# Side-chain swaps in a minibinder for a bacterial Bro-N domain-containing protein

The binder covered a largely helical surface of its target, a bacterial Bro-N domain-containing protein, where nonpolar side chains lay among charged ones and loops. The binder itself had 74 residues in three helices.

Target sequence: MSDEQVPAIGGKSFEDMKQANEHGAEYWSARDIQPLLGYDQWRRFENAVKKAQTSCEQSGNDCDHHFASAGKPITGGKGAVQVVTDYHLSRFACYLIAQNGDPRKPEIAQAQRYFAIQARRQELSDAHAADVERLELRRQAAEQFKNLSGAARRAGVSNPMFGIFHDAGYKGMYGGLGNEAIKKRKGVPAKDQLMDRMDATELAANQFRMTQTREKLARDGVKTEQRAIQTHENVGKEVRAAIQRIGGTPPENIPPAEPIKAVEKRLKRAKPKLVLDGPDAQGLLGAAGEPEAHTPEALPEV

Starting binder: MRRLIRRLERLLRRFFRRRRRRDYARPAAARAFRAVRRLQRRRSNGRITEEDERRLRWFLAFAEIAADQLERDR

Folding the sequences together gives this model.
């Protein structure tokens, strides 16, 4: 009997049956999976494989690399070698086969539970990675804003005009809308910083705009305030035109994301308890366990 | 879209695989190229969402700008 979450038979788990082809891609032989899932007859298992393959095709997925036909050499009753039908299955294919199986079979029920847990772990891992990416991009945008302000000063932008300089980038990229107009269009509260309400993609786009502007100010030797402002607006327009040329959603039509502080709070709560499982770790993290090393910096609105 | 991706693949082969490391020192271009590759993999695996389609189009736009600049700087 299996003694844990992973499906197993004869002391060999589903994960132990994993093989790799000549390109390093992982696969399972359907002939190996058949008894793991409690099928006595190949024909019944092959029907389950084909049903899962049909389900994959019906959902619009590219299924060729998930269900690869293969031959498996076997030795016949008189020592002759013959090739029987087999399939090289991806992990996803194995999941689909289990999902389309009869849950009253103990082996299928175990496999369904195992793959549901694996899918949930992957979802949580993906969500965590997305939160980390957005927070990192938010911090990088703050750094690029600071660096661009320095480049603007070297290019001749005076202190009273920094707001206009930065707003020119938004006007170029957002179809004439400056910071406050973008907030109004998107329903972002006036008290919020606009970049705190950008998703990862919008943050990356604005970071790209700022980086490109900094490089162009230097490359073109810009030394006057008017040329610097014009350069920023032109870079914004170039980014906008490229997005429109390939049919992307205009930046002003992207819905606002949740506030970045919610992401930061979520990441703090997700700090691994596994770091704290050791008896000594609990004592080490008592009074000092609170300092997470990073906090988003307050950023000027443009 | 496929035409832009083929252009980017040729550009990568020409400028980056030919070990022109200084041309590859533009982090924004490298980010855009990696994002396009990652999202194309998700598309081929059937895992692409509507938001991923929007991201792919935007990163293709950034990569096109970067590619144009690399070609001008030759």
């Amino acid at each position: 009997m299996s003694d844990e979450q992973v499906p197993a038979i004869g002391g060999k788990s589903f994960e132990d049956m994993k093989q790799a082809n000549e390109h390093g891609a992982e696969y399972w032989s359907a002939r190996d999976i058949q008894p793991l899932l409690g099928y006595d007859q190949w024909r019944r298992f092959e029907n389950a494989v084909k049903k899962a393959q049909t389900s994959c095709e019906q959902s619009g997925n590219d299924c060729d690399h998930h269900f690869a036909s293969a031959g498996k050499p076997i030795t016949g009753g008189k020592g002759a070698v013959q090739v029987v039908t087999d399939y090289h299955l991806s992990r996803f294919a194995c999941y689909l086969i289990a999902q389309n199986g009869d849950p009253r079979k103990p082996e299928i029920a175990q496999a369904q539970r195992y793959f549901a847990i694996q899918a949930r772990r992957q979802e949580l891992s993906d969500a965590h990675a997305a939160d980390v990416e957005r927070l990192e991009l938010r911090r990088q945008a703050a750094e690029q804003f600071k660096n661009l302000s320095g480049a603007a000063r070297r290019a001749g932008v005076s202190n009273p005009m920094f707001g206009i300089f930065h707003d020119a980038g938004y006007k170029g990229m957002y179809g004439g809308l400056g910071n406050e107009a973008i907030k109004k269009r998107k329903g972002v509260p006036a008290k919020d910083q606009l970049m705190d309400r950008m998703d990862a993609t919008e943050l990356a786009a604005n970071q790209f705009r700022m980086t490109q502007t900094r490089e162009k100010l230097a490359r073109d030797g810009v030394k006057t305030e008017q040329r610097a402002i014009q350069t920023h607006e032109n870079v914004g327009k170039e980014v906008r035109a490229a997005i429109q040329r390939i049919g992307g959603t205009p930046p002003e039509n992207i819905p606002p994301a949740e506030p970045i502080k919610a992401v930061e709070k979520r990441l703090k709560r997700a700090k691994p308890k596994l770091v704290l499982d050791g008896p000594d770790a609990q004592g080490l993290l008592g009074a000092a366990g609170e300092p997470e090393a990073h906090t988003p910096e307050a950023l000027p609105e443009v | 879209m496929r035409r832009l991706i083929r252009r980017l693949e040729r550009l990568l082969r020409r400028f980056f695989r030919r070990r022109r490391r200084r041309d590859y020192a533009r982090p924004a271009a490298a980010r855009a190229f990696r994002a396009v590759r990652r999202l194309q993999r998700r598309r081929s695996n059937g895992r692409i969402t509507e938001e991923d389609e929007r991201r792919l189009r935007w990163f293709l736009a950034f990569a096109e700008i970067a590619a144009d600049q690399l070609e001008r700087d030759r």

Every structure and effect described here came from computational prediction, not measurement. Each trial altered the incumbent, the best binder so far.

## Trial 1: alanine 66 to leucine

Ala66, in the binder's third helix, had no steady target contact. With leucine there, predicted affinity improved. Leu66 rested against target Phe208, probably covering nonpolar surface that alanine could not reach. The pose also shifted, adding contacts that included a salt bridge from binder Arg42 to target Asp126. This variant became the incumbent.

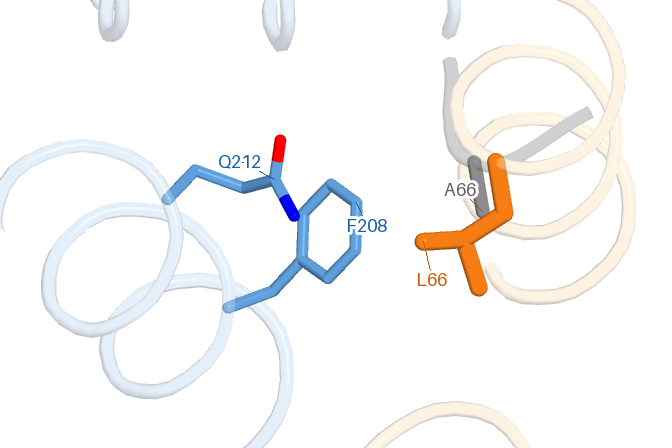
Alanine 66 to leucine near target Phe208 and Gln212, with the old side chain gray, the new one orange and target residues blue. Dashes in these pictures mark polar contacts in a single prediction; the text follows the consensus of the predictions, so the two can differ.

## Trial 2: arginine 47 to phenylalanine, glutamine 69 to alanine

Binder loop residue Arg47 touched target Gln122 and formed a salt bridge with Asp126, while binder Gln69 hydrogen-bonded to target Gln212. The variant was predicted to bind far less tightly than the incumbent and could not be placed reliably. Neither replacement could supply those polar interactions, so either may have been responsible.

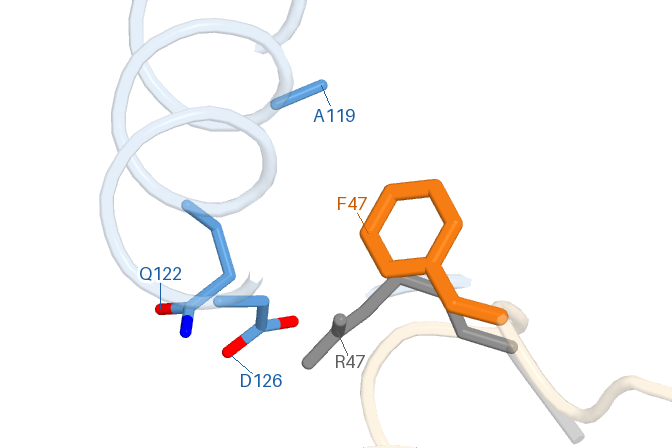
Arginine 47 to phenylalanine near target Ala119, Gln122 and Asp126.

## Trial 3: arginine 42 to tryptophan

Arg42, in the binder's second helix, paired with target Asp126. Tryptophan pushed predicted binding sharply downward, leaving no dependable pose. A bulky, neutral ring presumably made a poor substitute for a flexible positive charge beside this acid.

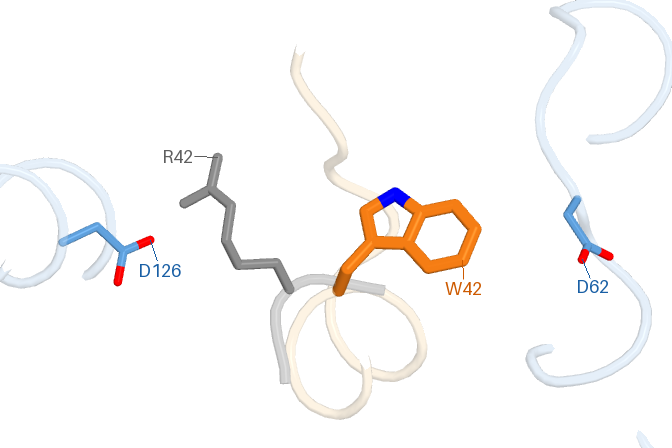
Arginine 42 to tryptophan near target Asp62 and Asp126.

## Trial 4: arginine 57 to alanine, glutamate 64 to alanine

Binder Arg57 lay against target Ile246 and Gly248 and hydrogen-bonded to the Ile246 backbone, while binder Glu64 only grazed Ile246. The two alanines were a large predicted setback, and the binder's placement became uncertain. Arg57 had more contacts to lose, but the swaps were not tested separately.

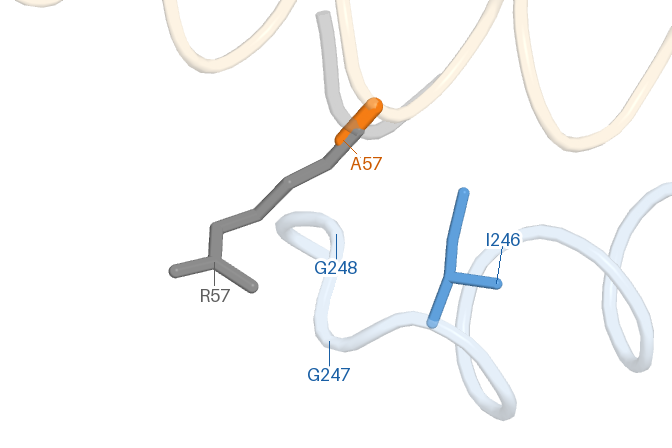
Arginine 57 to alanine near target Ile246, Gly247 and Gly248.

## Trial 5: glutamate 64 to arginine, isoleucine 65 to valine

Binder Glu64 brushed target Ile246, and binder Ile65 nestled among target Phe208, Glu238, Val239 and Ala242. Predicted binding was greatly diminished by these swaps, and no trustworthy pose emerged. Valine may have underfilled that site, or the reversed charge may have been repelled by target Arg245, Glu64's partner in the starting design.

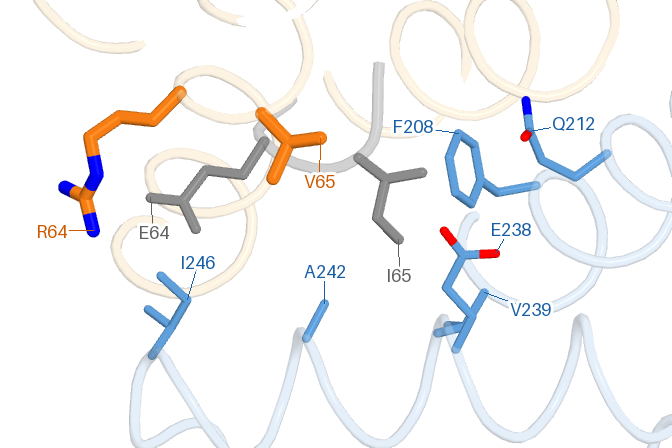
Isoleucine 65 to valine and glutamate 64 to arginine, overlaid on the earlier pose near target Phe208, Val239, Ala242 and Ile246.

## Trial 6: glycine 46 to tyrosine, tryptophan 58 to asparagine

Binder loop residue Gly46 skimmed target His66 and Phe92. Binder Trp58 contacted target Thr201, Glu202, Ala205, Ile243, Pro251 and Ile254, and hydrogen-bonded to the Thr249 backbone. The swaps strongly disfavored predicted binding, leaving the pose unresolved. Small, polar asparagine probably could not fill tryptophan's pocket, although tyrosine might also have strained the loop.

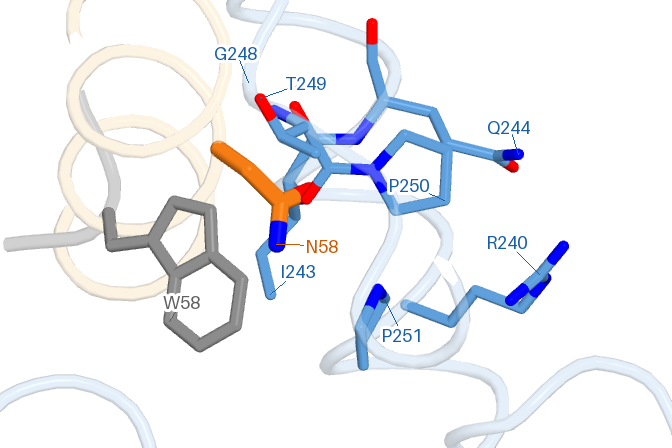
Tryptophan 58 to asparagine, overlaid on the earlier pose near target Ile243, Thr249 and Pro251.

## Trial 7: phenylalanine 59 to leucine, leucine 66 to phenylalanine

Binder Phe59 covered target Ala204, and binder Leu66 met target Phe208. With the two exchanged, predicted affinity worsened greatly and no convincing arrangement remained. The composition was unchanged, suggesting that shape mattered at one or both sites.

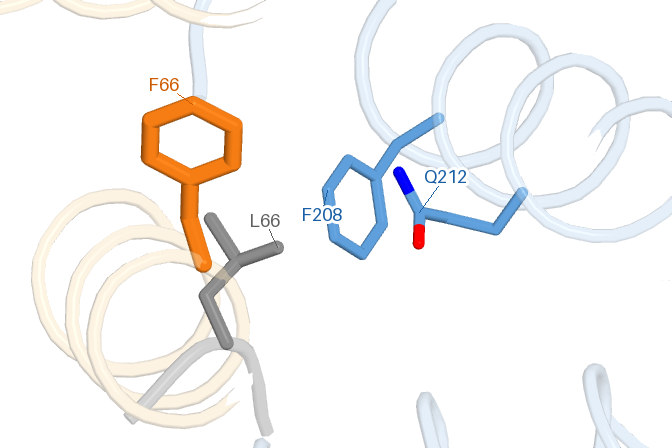
Leucine 66 to phenylalanine near target Phe208 and Gln212.

## Trial 8: arginine 2 to methionine, tyrosine 24 to asparagine

Binder Arg2 formed a salt bridge with target Asp62, and binder Tyr24 leaned on target Glu215. The variant was expected to bind about as tightly as the incumbent, which stayed. Met2 found no steady partner, but Asn24 hydrogen-bonded to target Glu215 and the Thr211 backbone. Gains and losses may have balanced.

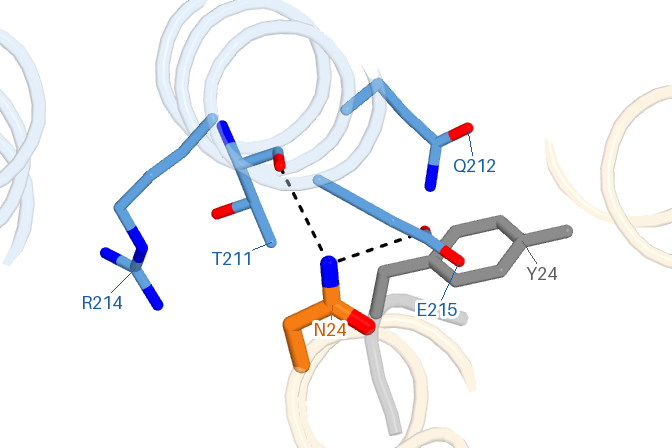
Tyrosine 24 to asparagine near target Thr211 and Glu215.

## Trial 9: leucine 39 to tyrosine, phenylalanine 62 to methionine

Binder Leu39 lacked a steady target contact, while binder Phe62 sat against target Ala205 and Phe208. The pair pushed predicted binding upward and was carried forward. Met62 kept the same partners and Tyr39 gained none, so the contacts did not explain the improvement.

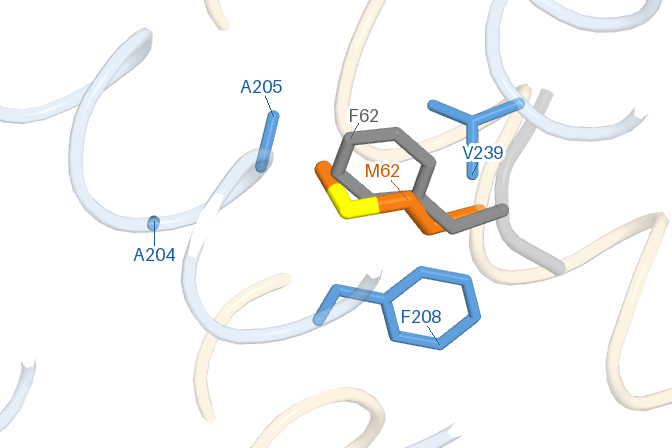
Phenylalanine 62 to methionine near target Ala205 and Phe208.

## Trial 10: methionine 62 to isoleucine

Binder Met62 touched target Ala205 and Phe208. Isoleucine was a neutral change in the prediction, so methionine stayed. Ile62 met the same two residues, suggesting that this site accepted more than one nonpolar shape.

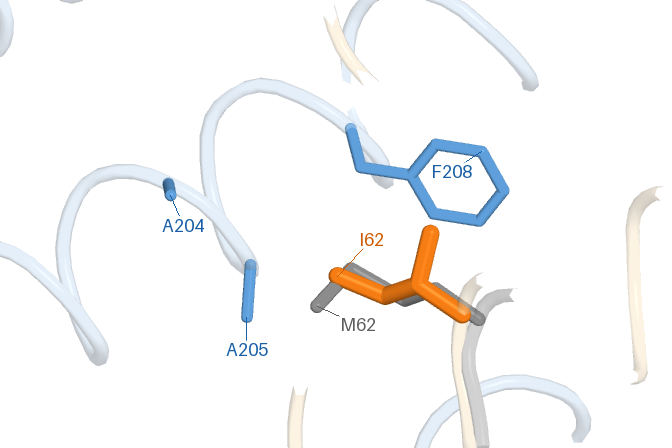
Methionine 62 to isoleucine near target Ala204, Ala205 and Phe208.

## Trial 11: phenylalanine 33 to glycine, arginine 54 to glutamine

Binder Phe33 had no steady target partner. Binder Arg54 formed a salt bridge with target Asp199 and touched Ile254. Predicted binding was enhanced by the swaps, and both were kept. Gln54 lay against target Gly248 and hydrogen-bonded to the backbone and side chain of Thr249, while binder Arg47 gained a salt bridge to target Glu123. Glutamine's amide plausibly suited that target loop, although Gly33, still without contacts, may have contributed indirectly.

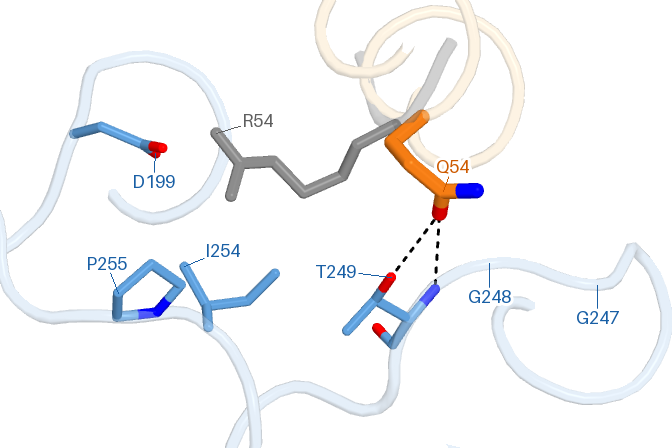
Arginine 54 to glutamine near target Asp199, Gly248, Thr249 and Ile254.

## Trial 12: serine 44 to glutamate, arginine 55 to leucine

Binder Ser44 shared a backbone hydrogen bond with target Phe92, and binder Arg55 paired with target Glu133. The swaps strongly disfavored predicted binding. Glu44 only skimmed Phe92 and its surroundings, and Leu55 touched target Thr201 instead of Glu133. Losing either polar link could have been costly.

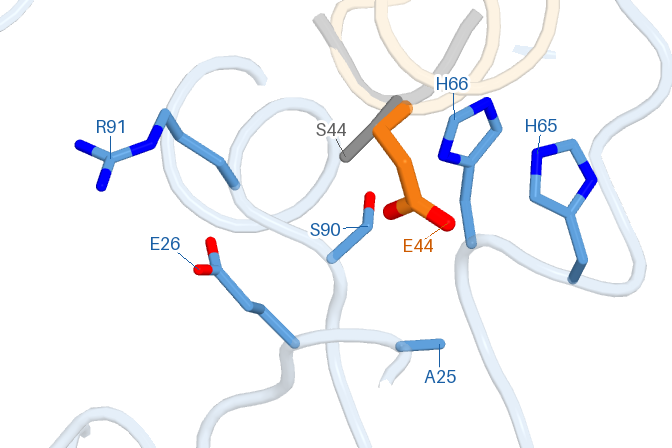
Serine 44 to glutamate near target Glu26, His65, His66 and Ser90.

## Trial 13: alanine 35 to isoleucine, arginine 57 to lysine

Binder Ala35 made no steady target contact, while binder Arg57 hydrogen-bonded to the target's Ile246 backbone. Predicted affinity worsened greatly. Ile35 gained no partner, and Lys57 bonded to the target's Gly247 backbone instead. The pose shifted, separating binder Tyr24 and Ala28 from target Glu215 and Phe208. Charge alone may not have sufficed at 57, or the bulkier Ile35 may have displaced the helices.

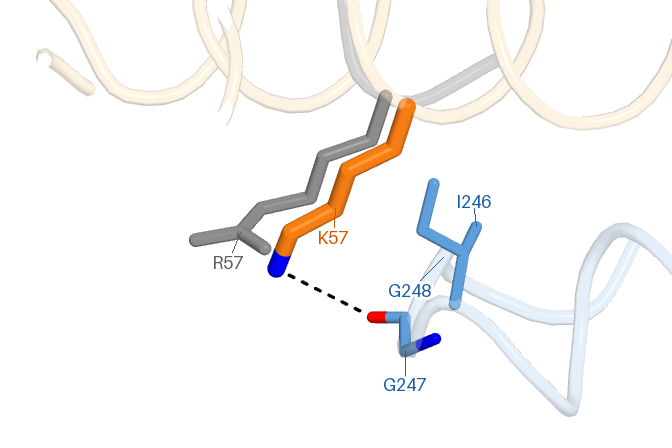
Arginine 57 to lysine near target Ile246, Gly247 and Gly248.

## Trial 14: glutamate 51 to lysine

Glu51, in the binder's third helix, had no steady target contact. The lysine variant was predicted to bind about as tightly as the incumbent and was not kept. Lys51 just reached target Asp199, probably too loosely for the opposite charges to help.

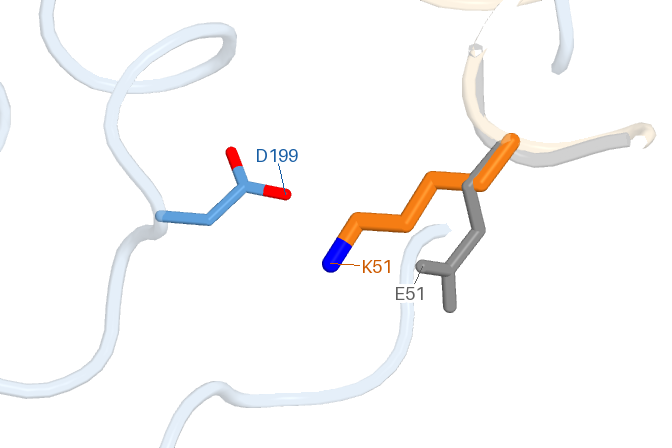
Glutamate 51 to lysine near target Asp199.

## Trial 15: glutamine 40 to arginine, serine 44 to glutamate

Binder Gln40 had no steady target partner, and binder Ser44 held its backbone bond to target Phe92. The pair left predicted binding about level, and the incumbent stayed. Arg40 made no lasting contact, while Glu44 kept the backbone bond despite approaching the like-charged target Glu26. This tolerance pointed to arginine 55 to leucine as the likelier cause of the loss in trial 12.

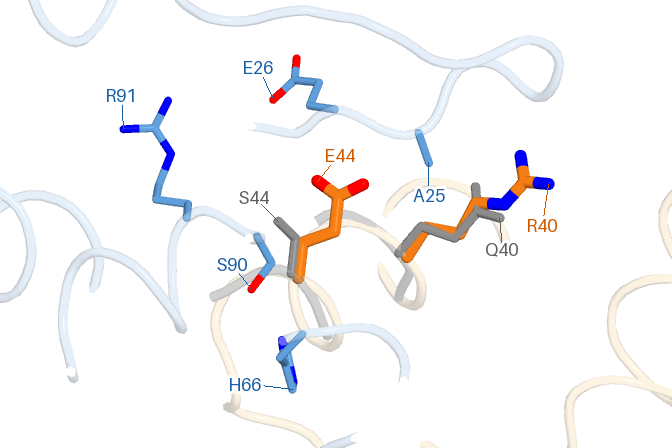
Serine 44 to glutamate and glutamine 40 to arginine, with target Glu26, His66 and Ser90.

## The final design and what the target wanted

The best design came from trial 11 and carried Gly33, Tyr39, Gln54, Met62 and Leu66. Its interface was confidently modelled, and its predicted binding far exceeded that of the start.

Final binder: MRRLIRRLERLLRRFFRRRRRRDYARPAAARAGRAVRRYQRRRSNGRITEEDEQRLRWFLAMAEILADQLERDR

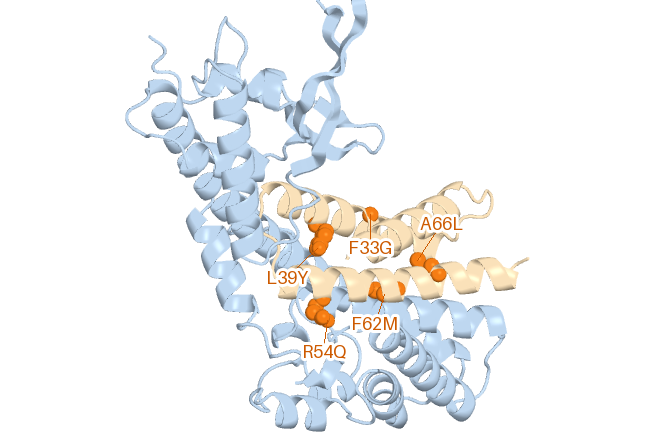
The final complex, with the target pale blue, the binder pale orange and side chains differing from the start as orange spheres.

The predictions favored a nonpolar face on the binder's third helix. Trp58 filled the pocket around target Ile243 and Pro251, Phe59 covered target Ala204, and Ile65, Leu66 and methionine or isoleucine at 62 gathered around target Phe208.

Around that core, they favored binder arginines at 42, 47 and 55, facing target Asp126, Glu123 and Glu133, with Gln54 and Arg57 hydrogen-bonding to target Thr249 and Ile246. Binder positions 2, 24, 40, 44 and 51 appeared more tolerant.

The clearest swap to avoid was arginine 42 to tryptophan. On the weaker evidence of paired swaps, the predictions also argued against replacing Arg47, Arg55 or Arg57, shrinking Trp58 or Ile65, and exchanging the residues at 59 and 66.